Client: How can a small binder grip a site where greasy strands lie among charged loops? The target is a gammaproteobacterial transposase IS701-like DDE domain-containing protein.

Target sequence: MRRKSSRTKNQLFQNLIAQAITNKVMFDYVLADNWFGSKANMVHIHKDLQKSFIIGIKSNRTLALSENDAKNGRYQQVRALELEEDVAHTVWLRGLDFPVRLLKKVQKRKRFNRNSLSCF

Starting minibinder: VSPSLLLRRAPAAVPNPEPEDDLSPEEKVRLYRGALRELRRQAGDERRPAPRLVIPRDRGRPVARYARLPR

Co-folded model of the target and the binder:
Amino acid sequence: MRRKSSRTKNQLFQNLIAQAITNKVMFDYVLADNWFGSKANMVHIHKDLQKSFIIGIKSNRTLALSENDAKNGRYQQVRALELEEDVAHTVWLRGLDFPVRLLKKVQKRKRFNRNSLSCF
Amino acid sequence: VSPSLLLRRAPAAVPNPEPEDDLSPEEKVRLYRGALRELRRQAGDERRPAPRLVIPRDRGRPVARYARLPR
Repeated sequence: MRRKSSRTKNQLFQNLIAQAITNKVMFDYVLADNWFGSKANMVHIHKDLQKSFIIGIKSNRTLALSENDAKNGRYQQVRALELEEDVAHTVWLRGLDFPVRLLKKVQKRKRFNRNSLSCF
Repeated sequence: VSPSLLLRRAPAAVPNPEPEDDLSPEEKVRLYRGALRELRRQAGDERRPAPRLVIPRDRGRPVARYARLPR
């Protein structure tokens, strides 16, 4: 069921974007949470639609910090990185053949801070 | 600041393994708008419009609507 649900949610995501295009909605960026942060959706937005995205990613997502590391299969998890808030890094997510910008945001709550990670 | 800090307060039905997963859809949209604004600021690109399509999550699926945000 999980695999079928993932394919279904990706197709629903892509269909909604296609509906916006059919309705002549103009946009440069697609913003979505990490639930939609699949490789298939990122590739679709970047390669098929030639649009940009800002999509959340989970901290266990793997990436390379340089093109050479990506070419040699040297990946690490995002949570292993020492990231400063609002400092963007060019990274290579595992499974993508194009780089993305990784940005850490700290969401302030009344009692404690929360982190969020976004790619574009 | 620690990248994730979650505290369980009661017998849990479901633990919250990632801080972003605790956020409401509205909170996530605000977070992503802030991230886009900051990235455009760093790139020197804030002066022109950057129309956005927001795909909200409703229980793990997109709803039948999208939002276009100026700038």

Consultant: It has to cover hydrophobic side chains without stranding charges or backbone hydrogen-bonding groups. All structures and outcomes here are computed, not measured. Each candidate edits the running best, and its edits survive only if it takes over.

Client: What about E to Y at position 27, L to F at 31 and I to R at 55?

Consultant: Predicted binding is reduced, with no reliable pose. Binder I55 originally rests against target F13, L16 and I17, greasy surroundings that probably suit arginine poorly.

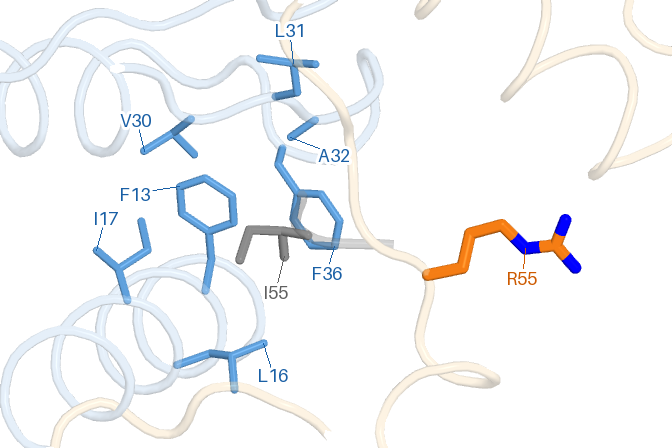
I to R at 55, overlaid on the earlier pose near target F13, L16 and I17 (old side chain gray, new orange, target blue). Dashes in these pictures mark polar contacts in a single prediction; a bond that most other predictions lack is treated as absent in the text.

Client: Y to Q at 32 and V to E at 63?

Consultant: Computed binding goes down sharply, and placement becomes uncertain. Glutamine may poorly replace the ring covering target L31, A32 and D33; binder V63 only grazed target L16.

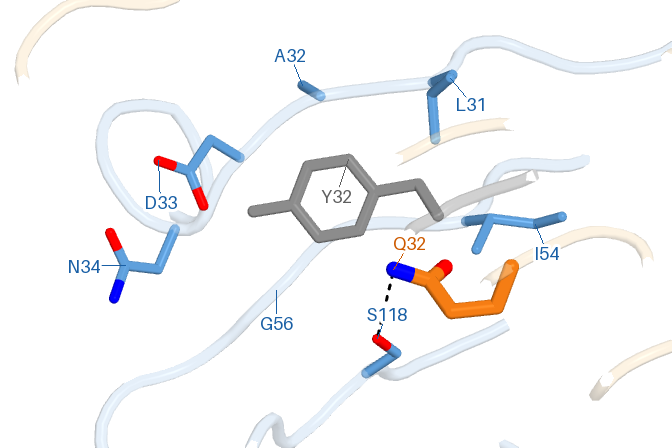
Y to Q at 32, near target L31, A32 and D33.

Client: E to Q at 18, E to R at 38 and R to M at 65?

Consultant: Predicted affinity falls, without a dependable pose. The old contacts don't explain it: two were marginal, and binder E38 faced a like charge, target D86.

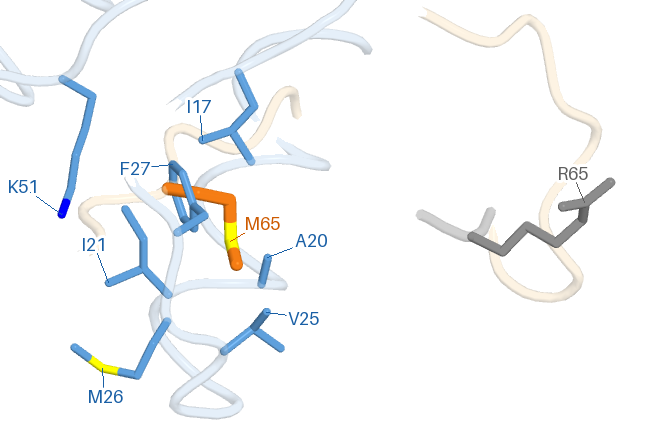
R to M at 65, overlaid on the earlier pose near target I17 and A20.

Client: P to Y at 15 and V to A at 54?

Consultant: The modelled interface improves greatly, making this the running best. The pose shifts. Where proline had no stable contact, tyrosine lies against target S59, V78 and R79, and its backbone hydrogen-bonds with L103 and K105. Unlike proline, it has a backbone NH, plausibly helping strand pairing. Binder R9 gains a salt bridge to target D28, while position 54 loosens from target L31. Neither edit is tested alone.

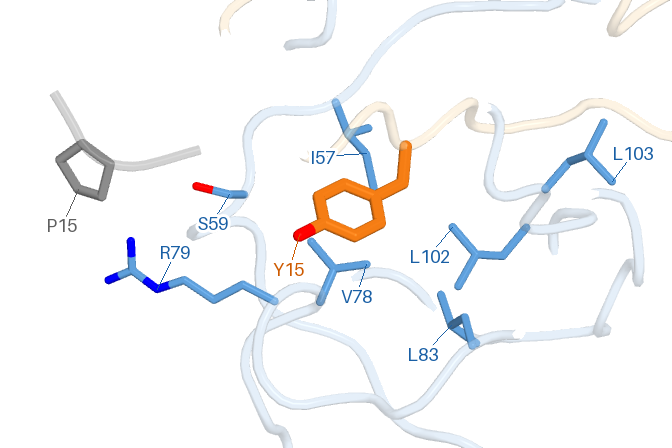
P to Y at 15 in the new pose, near target S59, V78 and R79.

Client: E to R at 18 and R to A at 33?

Consultant: This is far inferior by the score. Binder E18 lay against target Q107 and K108; in a shifted pose, arginine nears target R109, suggesting repulsion. Position 33 loses only a faint contact.

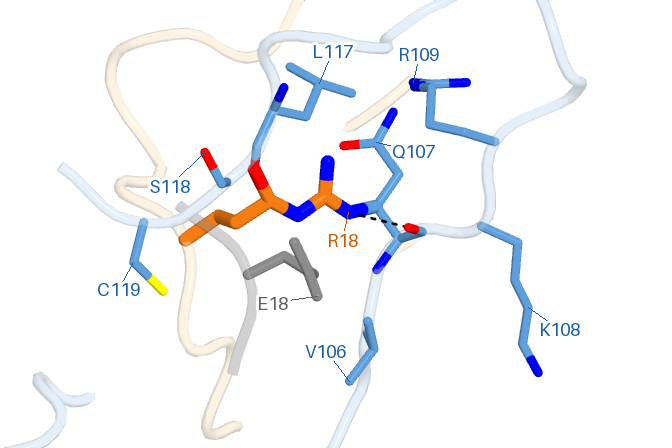
E to R at 18, near target Q107, K108 and R109.

Client: E to R at 18 with P to V at 25?

Consultant: Computed binding goes down. The binder docks differently, its R18 leaving target Q107 and K108 to hydrogen-bond with Q50's backbone. Previously unengaged position 25 meets target A88.

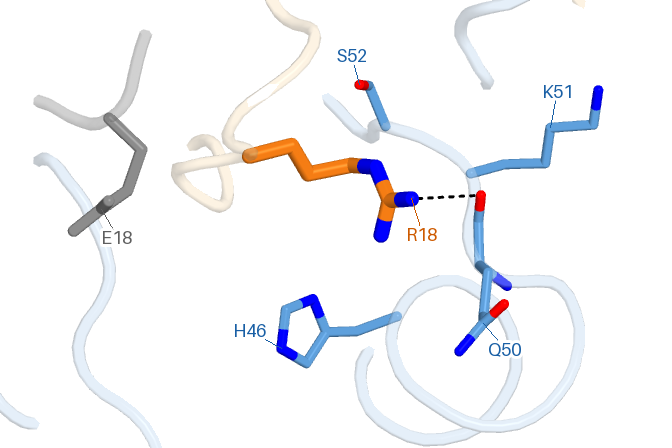
E to R at 18 in the new pose, near target Q50, K51 and S52.

Client: L to V at 23 and P to V at 51?

Consultant: Predicted affinity falls steeply. In another pose, position 23 trades target Q107 for Y29. Position 51 abandons backbone bonds with target D28 and Y29 for F13, L16 and F36, greasy contacts that apparently don't compensate.

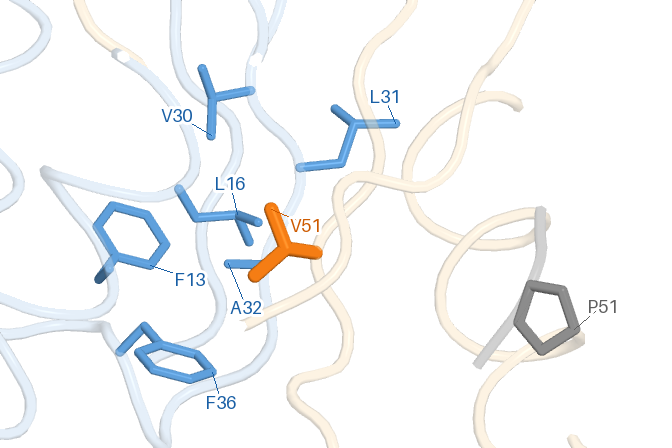
P to V at 51 in the new pose, near target F13, L16 and F36.

Client: L to F at both 23 and 31?

Consultant: Predicted binding is essentially unchanged, so both leucines stay. The rings retain the old contacts around target Q107 and add R109 and V106, respectively. There seems to be room for bulk, but little reward.

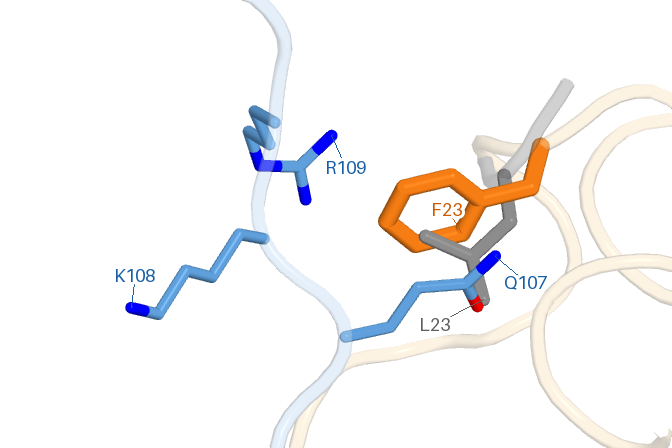
L to F at 23, near target Q107 and R109.

Client: E to R at 18, R to F at 52 and P to D at 56?

Consultant: The modelled interface deteriorates. Binder R18 again relocates to target Q50 in a different pose. Position 52 keeps target Y29 and L31, but the new aspartate approaches target D33, a possible charge clash.

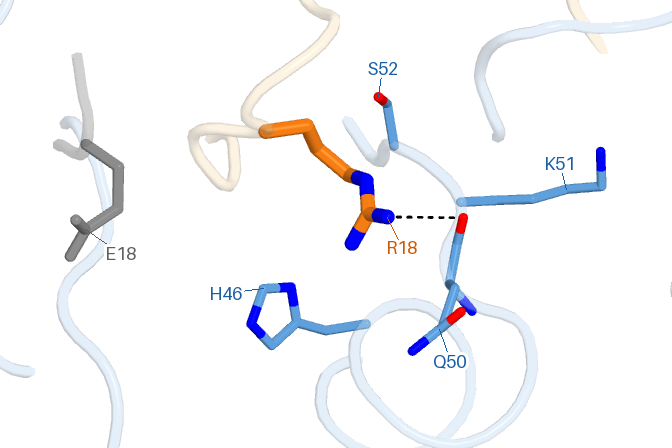
E to R at 18 in the new pose, near target Q50 and S52.

Client: A to V at 12, R to S at 30 and Q to R at 42?

Consultant: Computed binding goes down heavily. The pose changes, and position 12 pairs with target I57 instead of F53 and I55. Position 42 loses its hydrogen bond to target D86, and 30 its slight touch on Q107.

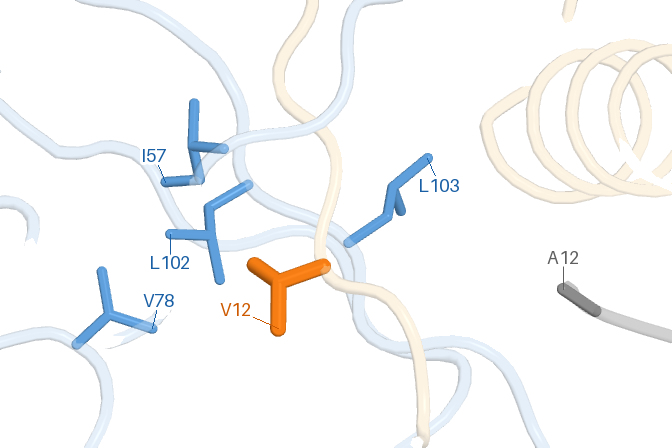
A to V at 12 in the new pose, near target I57, V78 and L102.

Client: R to N at 9 and P to V at 11?

Consultant: Predicted binding is reduced. Neutral asparagine keeps a backbone bond to target D28 but cannot form the salt bridge. Position 11 leaves target F53, F98 and V100 for Y29 and L31.

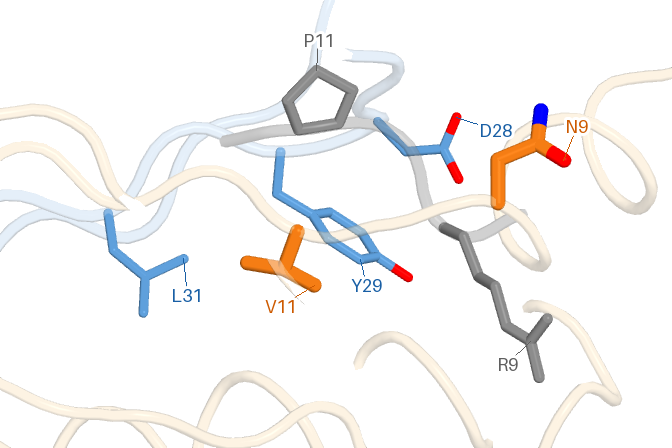
R to N at 9 and P to V at 11 in the new pose, near target D28, Y29 and L31.

Client: A to Y at 12 and R to N at 30?

Consultant: By the score, it is much inferior. Position 30 disengages, and binder Y12 occupies the target patch at S59, V78 and R79 that Y15 held. As with valine, extra bulk may push the strand out of register.

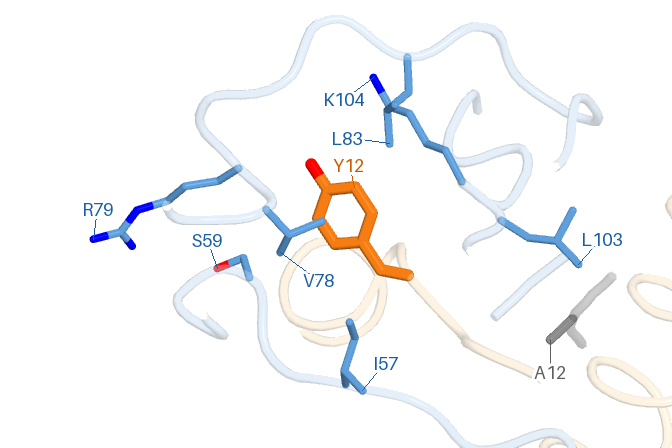
A to Y at 12 in the new pose, near target S59, V78 and R79.

Client: V to R at 14 and L to M at 31?

Consultant: Predicted affinity falls substantially. Position 14 loses its backbone bonds with target I55 and I57, while 31 moves from target K105 and Q107 toward G56, S116 and S118. New salt bridges in the shifted pose seemingly cannot offset the lost pairing.

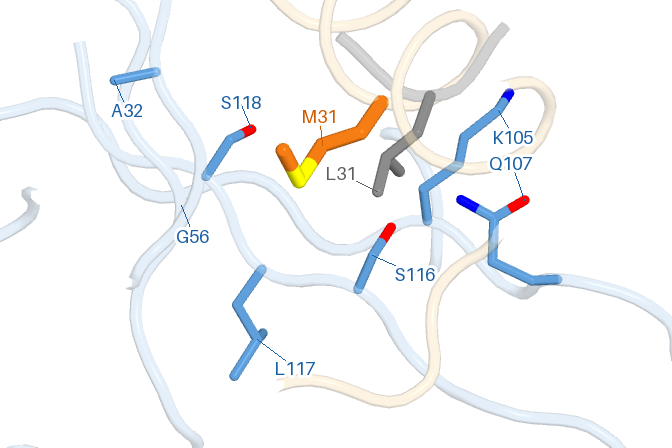
L to M at 31, near target G56, S116 and S118.

Client: E to D at 18, L to K at 23 and A to E at 64?

Consultant: The modelled interface deteriorates badly. The pose shifts and all three positions disengage: 18 and 23 from around target Q107, and 64 from target L16. Keeping the negative charge at 18 doesn't suffice here.

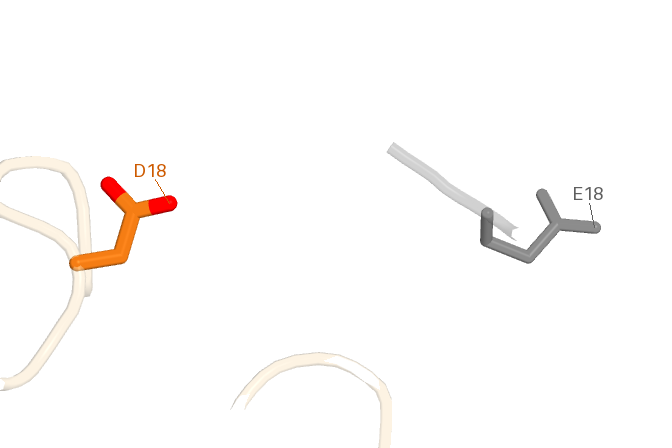
E to D at 18 in the new pose, with no target residue close enough to draw.

Client: E to R at 18, V to I at 29 and P to D at 56?

Consultant: Computed binding goes down. Another rearrangement takes binder R18 to target Q50. Position 29 gains contact with target L103, while 56 remains peripheral.

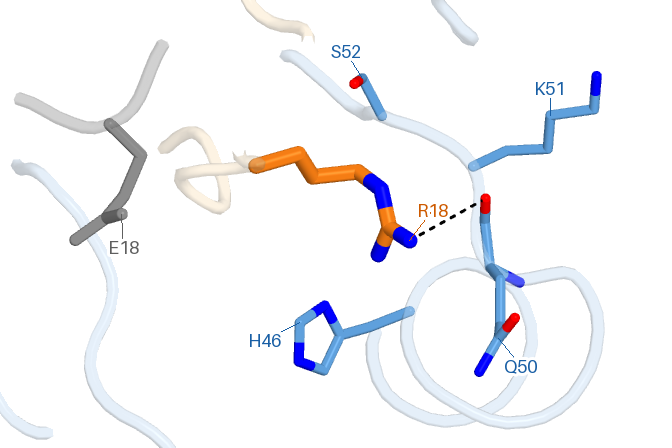
E to R at 18 in the new pose, near target H46 and Q50.

Client: Y to Q at 15 and P to T at 62?

Consultant: Predicted binding is greatly reduced, with no trustworthy pose. Glutamine has a backbone NH too, so the ring against target V78 and R79 may matter. However, binder P62, which lay against target L12, L16 and F36, is also gone.

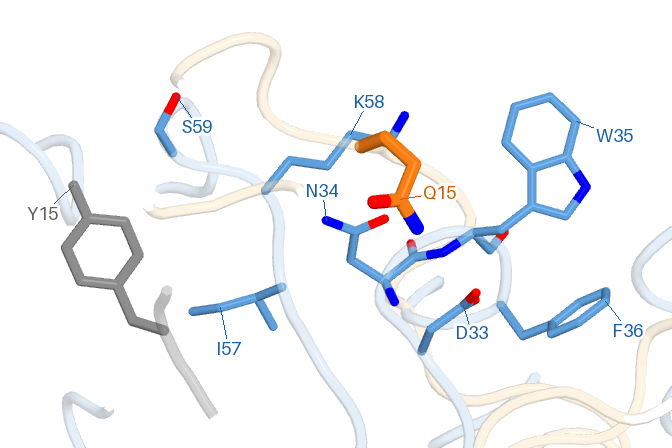
Y to Q at 15, overlaid on the earlier pose near target I57, K58 and S59.

Client: E to Q at 27, R to H at 33 and R to F at 57?

Consultant: Predicted affinity rises, and all three join the running best. Position 27 switches its hydrogen bond from target K110's backbone to K108's, and 33 settles more firmly against target L31. Yet 57 loses its salt bridge to target D33 and its contacts with W35 and F36, so the contacts don't fully explain the gain.

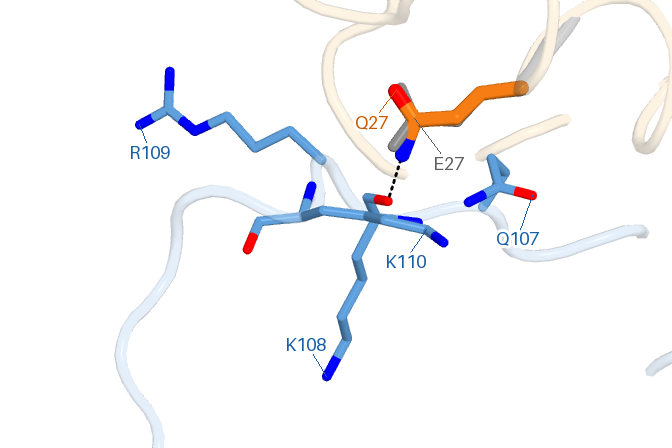
E to Q at 27, near target Q107, K108 and K110.

Client: E to R at 18, Q back to E at 27 and P to D at 56?

Consultant: Computed binding goes down markedly. In a different pose, binder R18 hydrogen-bonds with the backbones of target H46 and Q50, 27 loses its hold around target K108, and 56 stays marginal.

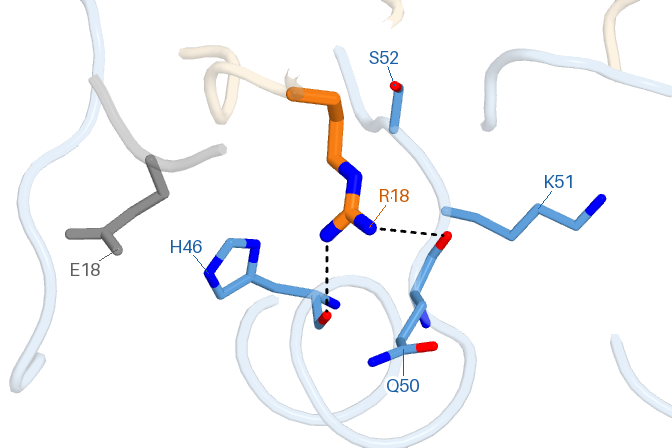
E to R at 18 in the new pose, near target H46, Q50 and S52.

Client: Which design comes out best overall?

Consultant: The one carrying Y15, Q27, H33, A54 and F57, far superior to the start by the score, with a confidently modelled interface.

Final sequence: VSPSLLLRRAPAAVYNPEPEDDLSPEQKVRLYHGALRELRRQAGDERRPAPRLAIPFDRGRPVARYARLPR

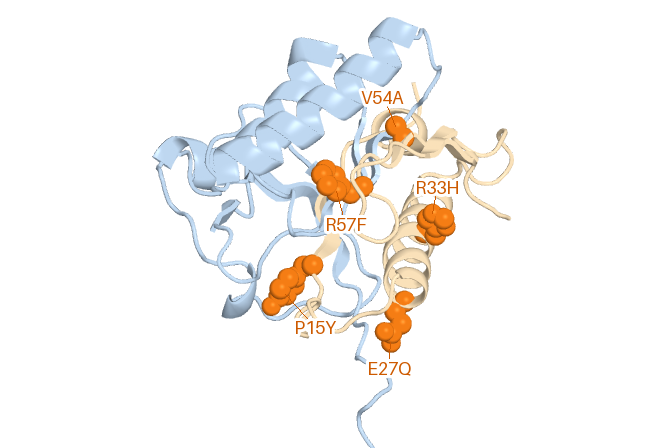
The final complex, target pale blue and binder pale orange, with side chains that differ from the start as orange spheres.

Client: What does this target want?

Consultant: The predictions favor a binder strand at 12 to 15, paired with target F53 to I57 on one side and R101 to K105 on the other. They favor small alanine at 12, valine at 14 and tyrosine at 15, preceded by R9 for target D28 and P11 for the hydrophobic patch at F53.

Around target Q107, they favor glutamate at 18, glutamine at 27, and leucine or phenylalanine at 23 and 31. Binder Y32, L36 and L39 supply further packing. Avoid bulk at 12, arginine at 14 or 18, and aspartate at 56, remembering that each appears only alongside other edits.